Designing a nanobody against a DUF6673 protein

The target is a DUF6673 domain-containing protein from Eubacteriales, possibly one domain of a longer chain.

Target sequence: MLKVNGLELGFDITAPDDLHRYLDAAKAMDEAAASAPPLPKAEALSTREGLQAYTAYIEGQCKLLTDFVDNAFGDGTCNALLGPKTSLSGLMDVVAALREAVAAQGQQAGERIAAYMPNRATQGEK

The starting binder is a 123-residue nanobody: QLQLQESGPGLVKPSETLSLTCTVSGGPLSSFLSALSWIRQPPGKGLEWIGHILSDGSTYYNPSLENRVTISVDTSKNQFSLKLSSVTAADTAVYYCARAVPLYPGLLDILYRGQGTLVTVSS

Here is the predicted structure of the unmutated complex.
Amino acid sequence: MLKVNGLELGFDITAPDDLHRYLDAAKAMDEAAASAPPLPKAEALSTREGLQAYTAYIEGQCKLLTDFVDNAFGDGTCNALLGPKTSLSGLMDVVAALREAVAAQGQQAGERIAAYMPNRATQGEK
Amino acid sequence: QLQLQESGPGLVKPSETLSLTCTVSGGPLSSFLSALSWIRQPPGKGLEWIGHILSDGSTYYNPSLENRVTISVDTSKNQFSLKLSSVTAADTAVYYCARAVPLYPGLLDILYRGQGTLVTVSS
């Protein structure tokens, strides 16, 4: 169970299907971001064409982050975490929270797996 | 296509600072999920994670190195850097820069990696 923004998600880093889905979604987002057009320069924002390019950039980035969340955690997850207003800053916060929650789960899973080692003995060391 | 390339001196004297730069070409320096990381492989040993930096500037370092490591970003040059202070012969290794998905500190799924650069610490 992964807790993010007051919601419980069914993600389990020790479940191979969940881990594969997360990694595949992250790779797809990173590849799409790598080929995305850059943010327009500030000078361009003084024209209608520049503002249209900025708007398209923001929409594209929002789509990348929304797709990542829903691909990694299931359809509708981003909407449930973000709430009624879509914004790039809100999506960035959602993705950061998910990354941190996954990392925390991964740390704990690593400790639990070490505790199951067949040869593990009480050493009395500290 | 996105590419990473390490640059810096191949020879560093003991007690000095190892300084490497990674230049990212063919795309943006970072994304919201990926980390910019430094990894090394000492002779005859496996890969060792040095540290990484996230898009929000948060840094994570290998506890065995953390007092000697600084990772920084220069977005204007599309570069990130490693400084490792007070080097000894034990720091001789092939150094790699990478762009990766962090699962947690020290465990990364590498998406792009440079070719590596050998740094030898020697008098």

The site is largely helical, with a hydrophobic patch around target M29, L65, F68 and M92 and the acidic D30 nearby. Numbering is sequential along each chain, with no antibody scheme. Binder F32 and L33 in CDR1 cover the patch, while binder S31, S34 and R99 make polar contacts with target D30. In CDR3, L103 rests on target L19, Y22 and L23.

All structures and effects here are computed, not measured. Each design makes swaps in the template, meaning the best binder so far.

For the S30->F + Y104->G variant, we'd expect binding to be stronger than the starting binder's. CDR1 position 30 has no stable contact either way. In CDR3, tyrosine lies against target A103, G106 and Q107, whereas glycine only grazes A103. Binder P105 now reaches target Q107, and F32 reaches target M29. Removing the ring may let the loop settle, though either swap could be responsible. This becomes the template.

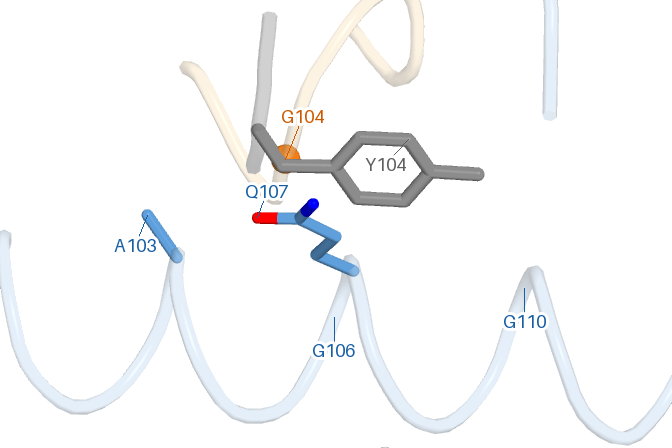
Y104->G, with the old residue in gray, the new in orange, and target A103, G106, Q107 and G110 in blue. In every panel, a dashed line is a polar contact in that particular model; some don't hold up in repeat predictions, and the text doesn't count them.

The L33->V + L108->F variant shows essentially unchanged predicted binding. The shorter valine keeps target M29 and F68 but gives up A26 and R99, while CDR3 position 108 makes no lasting contact. Gains elsewhere, including a backbone hydrogen bond from binder F32 to target R99, come with lost packing at binder V101 and L111. The template stays.

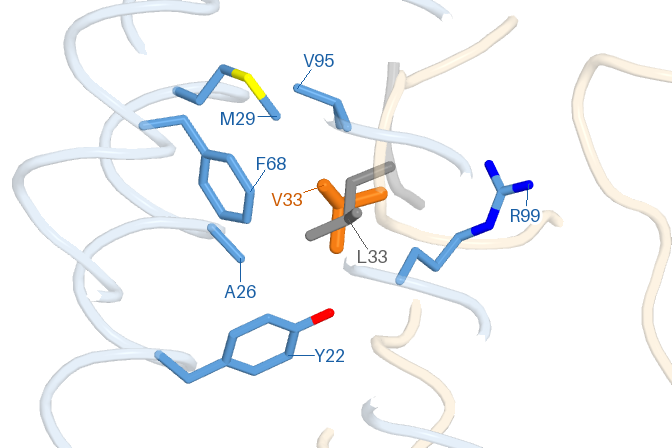
L33->V among target A26, M29, F68 and R99.

When you put L54->Y into the binder, predicted affinity for the target holds. This CDR2 leucine only brushes target R99, and tyrosine lies against it, but binder F32 loses target M29. The two changes may offset each other, and the swap is not kept.

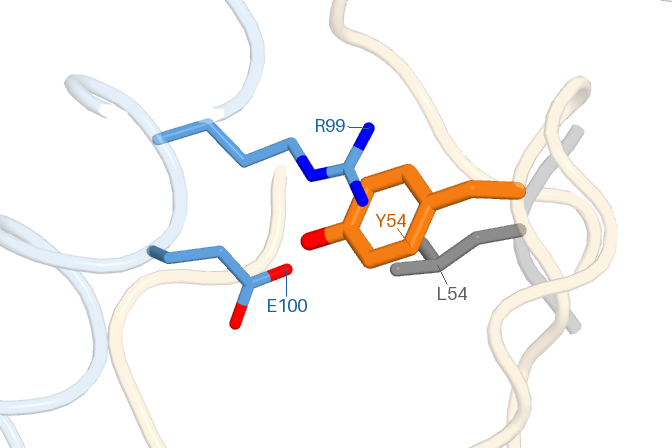
L54->Y beside target R99 and E100.

My guess from the prediction is that S34->H + G104->V greatly weakens binding. In the template, S34 hydrogen-bonds to target D30 and G104 skims target A103. The variant cannot be placed reliably, so its contacts are unknown. Either larger side chain might crowd the interface.

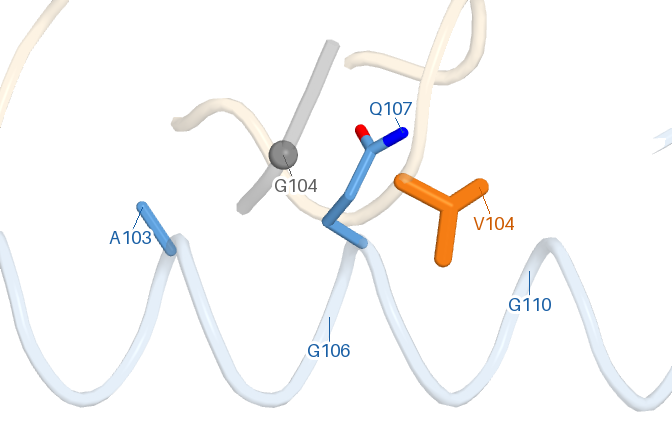
G104->V near target A103, G106 and Q107.

One would expect the G104->E variant, compared with the template, to bind the target far more weakly. Glutamate gains a hydrogen bond to the backbone of target Q107, but binder P105 loses its packing there and L103 leaves target I13. Accommodating the long, charged side chain seems to cost more than the bond returns.

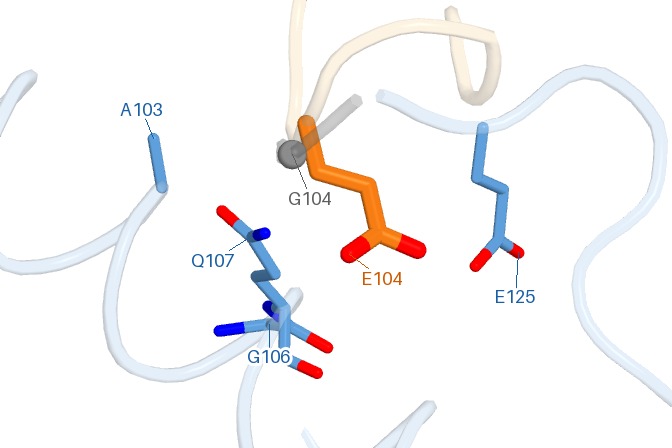
G104->E with target A103, G106, Q107 and E125.

L36->Q + P105->E, applied to this binder, yields a predicted tighter binder of the target. CDR1 position 36 stays out of steady contact, while E105 trades proline's packing on target Q107 for a backbone hydrogen bond. The pose shifts, and binder framework residue W49 pairs backbones with target T122 and meets Q123, although binder L33, V101 and L111 each shed some packing. Replacing the rigid proline may free CDR3, but neither swap is tested alone. Both enter the template.

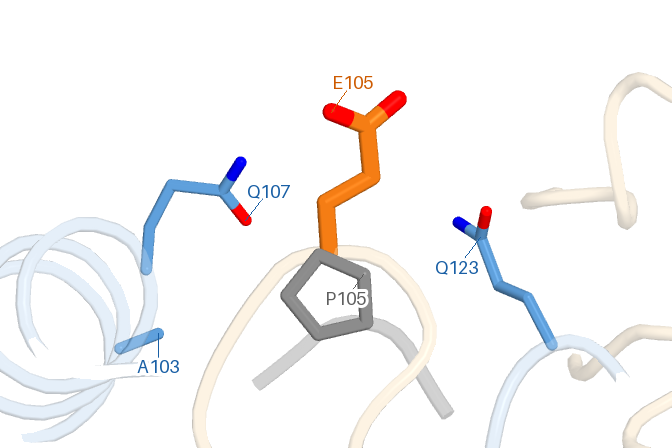
P105->E beside target A103, Q107 and Q123.

For the G104->D + L111->K variant, we'd expect binding to be much weaker than the template's. No reliable pose emerges. Both swaps add charge to CDR3, one where glycine skims the target helix from A103 to Q107, the other where leucine rests on target A26 and K27. Lysine might be repelled by K27.

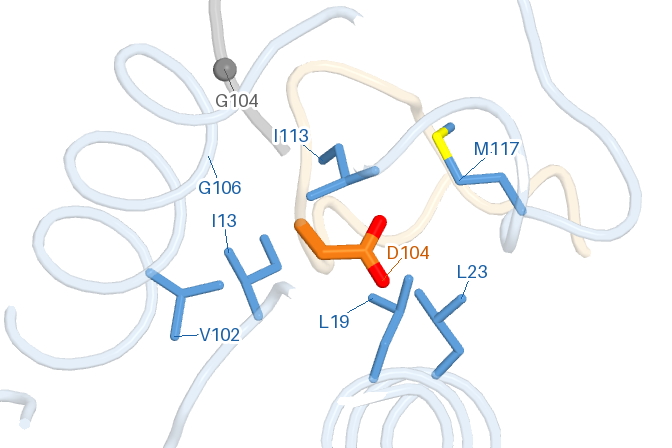
G104->D, overlaid on the template's pose, with target V102, G106, I113 and M117.

The R99->H + G104->D variant shows far poorer predicted binding. It too lacks a dependable pose. Binder R99 in CDR3 forms a salt bridge with target D30, which a shorter, mostly neutral histidine is unlikely to preserve. However, the aspartate shared with the previous design could account for both losses.

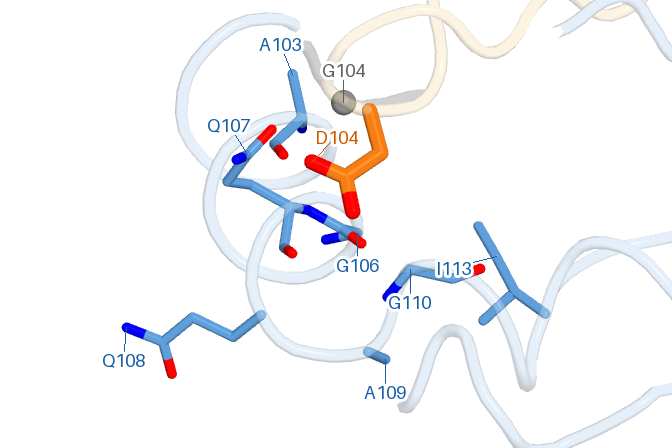
G104->D, overlaid on the template's pose, with target A103, G106, Q107 and G110.

When you put L54->D + L108->I into the binder, modelled affinity for the target falls sharply. Despite its charge, aspartate only brushes target R99, as leucine does. Isoleucine loses the backbone hydrogen bond between L108 and target A121, and the bond from binder W49 to target T122 also goes. Branching close to the backbone may hinder pairing with this target strand.

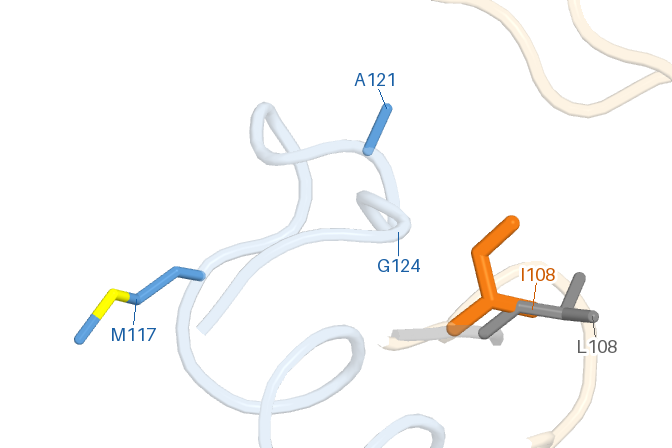
L108->I near target M117, A121 and G124.

My expectation is that L54->V + G104->A weakens binding. Both residues make closer contact than before, valine with target R99 and alanine with target G106. Yet the pose shifts and binder W49 loses target T122 and Q123, suggesting that the local gains come at the expense of the wider fit.

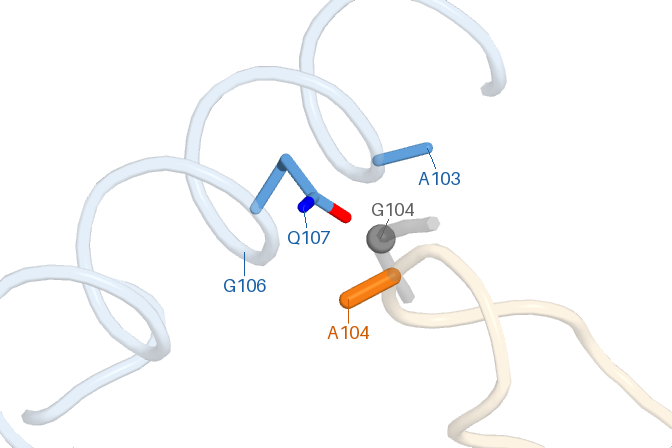
G104->A beside target A103, G106 and Q107.

One would expect the G104->Y variant to bind the target more weakly than the template does. The restored tyrosine presses on target A103, G106 and Q107, which glycine hardly touches. Again the pose moves, and binder W49 and N62 lose their hydrogen bonds to target T122 and Q123. This single swap supports glycine at 104, probably because it leaves room for those framework contacts.

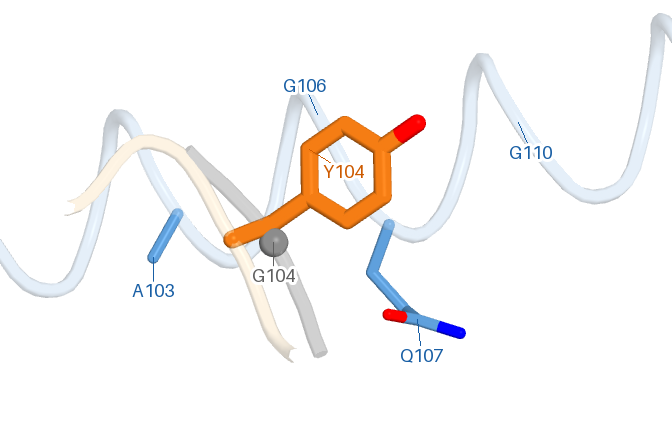
G104->Y with target A103, G106, Q107 and G110.

L33->V, applied alone, is predicted to yield a tighter binder. Valine keeps target A26 and F68, drops Y22 and R99, and picks up M29. Binder F32 loses target Q61 but gains a backbone hydrogen bond to target R99, and binder D109 meets target N119. The smaller hydrophobic side chain may seat CDR1 better. This becomes the template.

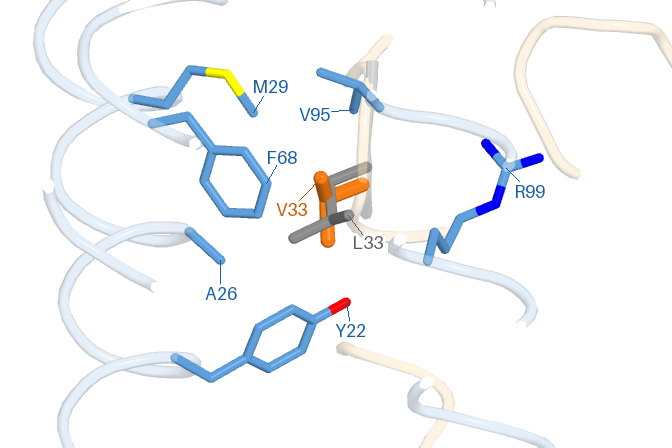
L33->V among target Y22, A26, M29 and F68.

For the L108->F variant, we'd expect binding to be weaker than the template's. Position 108 loses its backbone bond to target A121, W49 its bond to target T122, and L103 its contact with target M117. The ring seems to fit poorly beside the strand. It may have masked valine's benefit in the earlier pairing, though that template was different.

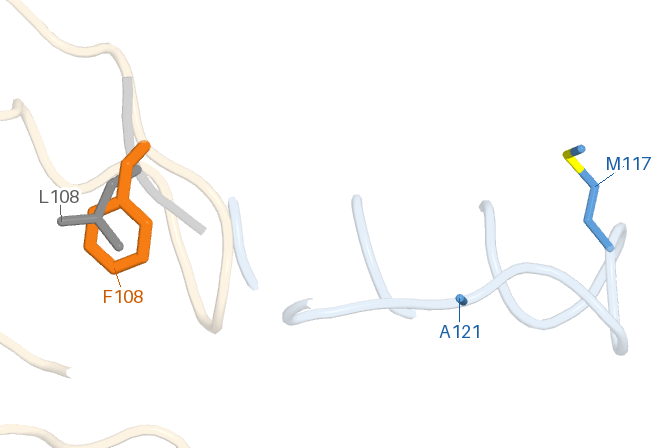
L108->F beside target M117 and A121.

The L108->F + Y112->E variant shows poorer computed binding. Here F108 keeps the bond to target A121, so breaking it cannot explain every loss involving this position. In CDR3, Y112 leans on target D30, whereas glutamate only grazes K27 and may be repelled by D30. Binder G106 also loses its backbone bond to target Q123.

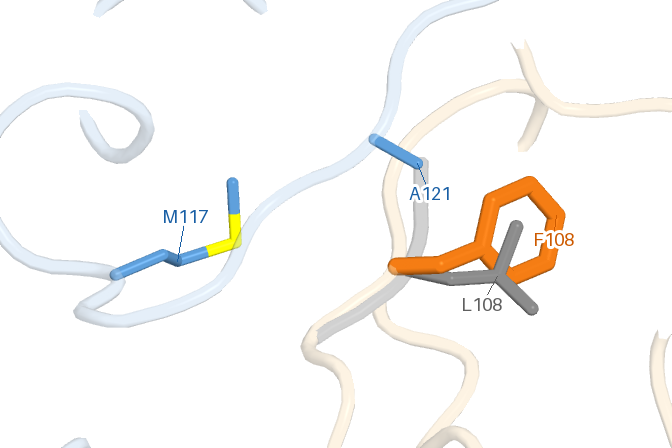
L108->F, from the double swap, with target M117 and A121.

When you put G104->W + L108->Y into the binder, predicted affinity falls steeply. Tryptophan covers target G106, Q107 and G110, well beyond glycine's light touch. But Y108 loses the bond to target A121, and binder W49 and N62 lose theirs to T122 and Q123. Added bulk again appears to cost contacts around the strand.

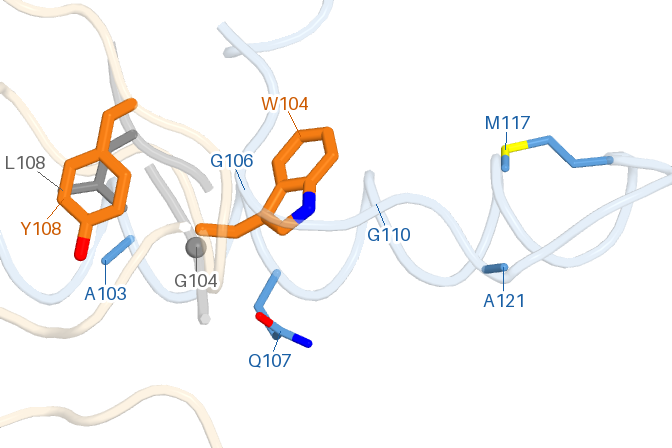
G104->W + L108->Y with target G106, Q107, G110, M117 and A121.

My guess, given the modelling, is that S31->H weakens binding. This CDR1 serine hydrogen-bonds to target D30, while histidine lies on target M29 instead. Binder F32 loses its own contact with M29, and L108 its bond to target A121. The ring probably competes with F32 while sacrificing a useful polar contact.

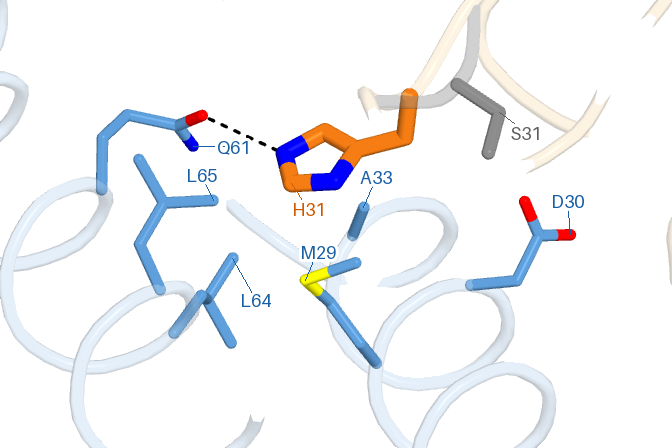
S31->H near target M29, D30, A33 and Q61.

The best design overall carries S30->F + L33->V + L36->Q + Y104->G + P105->E. It has a confidently modelled interface and is predicted to bind far better than the start.

Final sequence: QLQLQESGPGLVKPSETLSLTCTVSGGPLFSFVSAQSWIRQPPGKGLEWIGHILSDGSTYYNPSLENRVTISVDTSKNQFSLKLSSVTAADTAVYYCARAVPLGEGLLDILYRGQGTLVTVSS

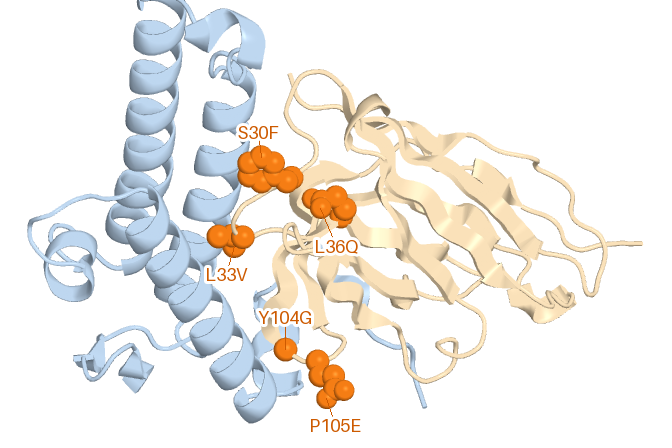
The final complex, with the target in pale blue, the binder in pale orange, and side chains that differ from the start as orange spheres.

The predictions favor a binder that covers the hydrophobic patch with an aromatic F32 and a compact V33, and meets target D30 with small hydrogen-bonding serines at 31 and 34 and arginine at 99. Of those three polar residues, only S31 is tested alone. In CDR3, hydrophobic V101, L103 and L111 cover the target helix from L19 to K27, and Y112 rests on D30.

They also favor backbone pairing along target N119 to Q123, through binder G106, L108, I110 and framework W49. Leucine does best at 108, as does glycine at 104. Binder F30, Q36 and E105 belong to the favored design, but their separate contributions are unknown. The predictions argue against any side chain at 104, aromatic rings at 108 and histidine at 31, and more generally against extra local packing that pulls the binder away from the target strand.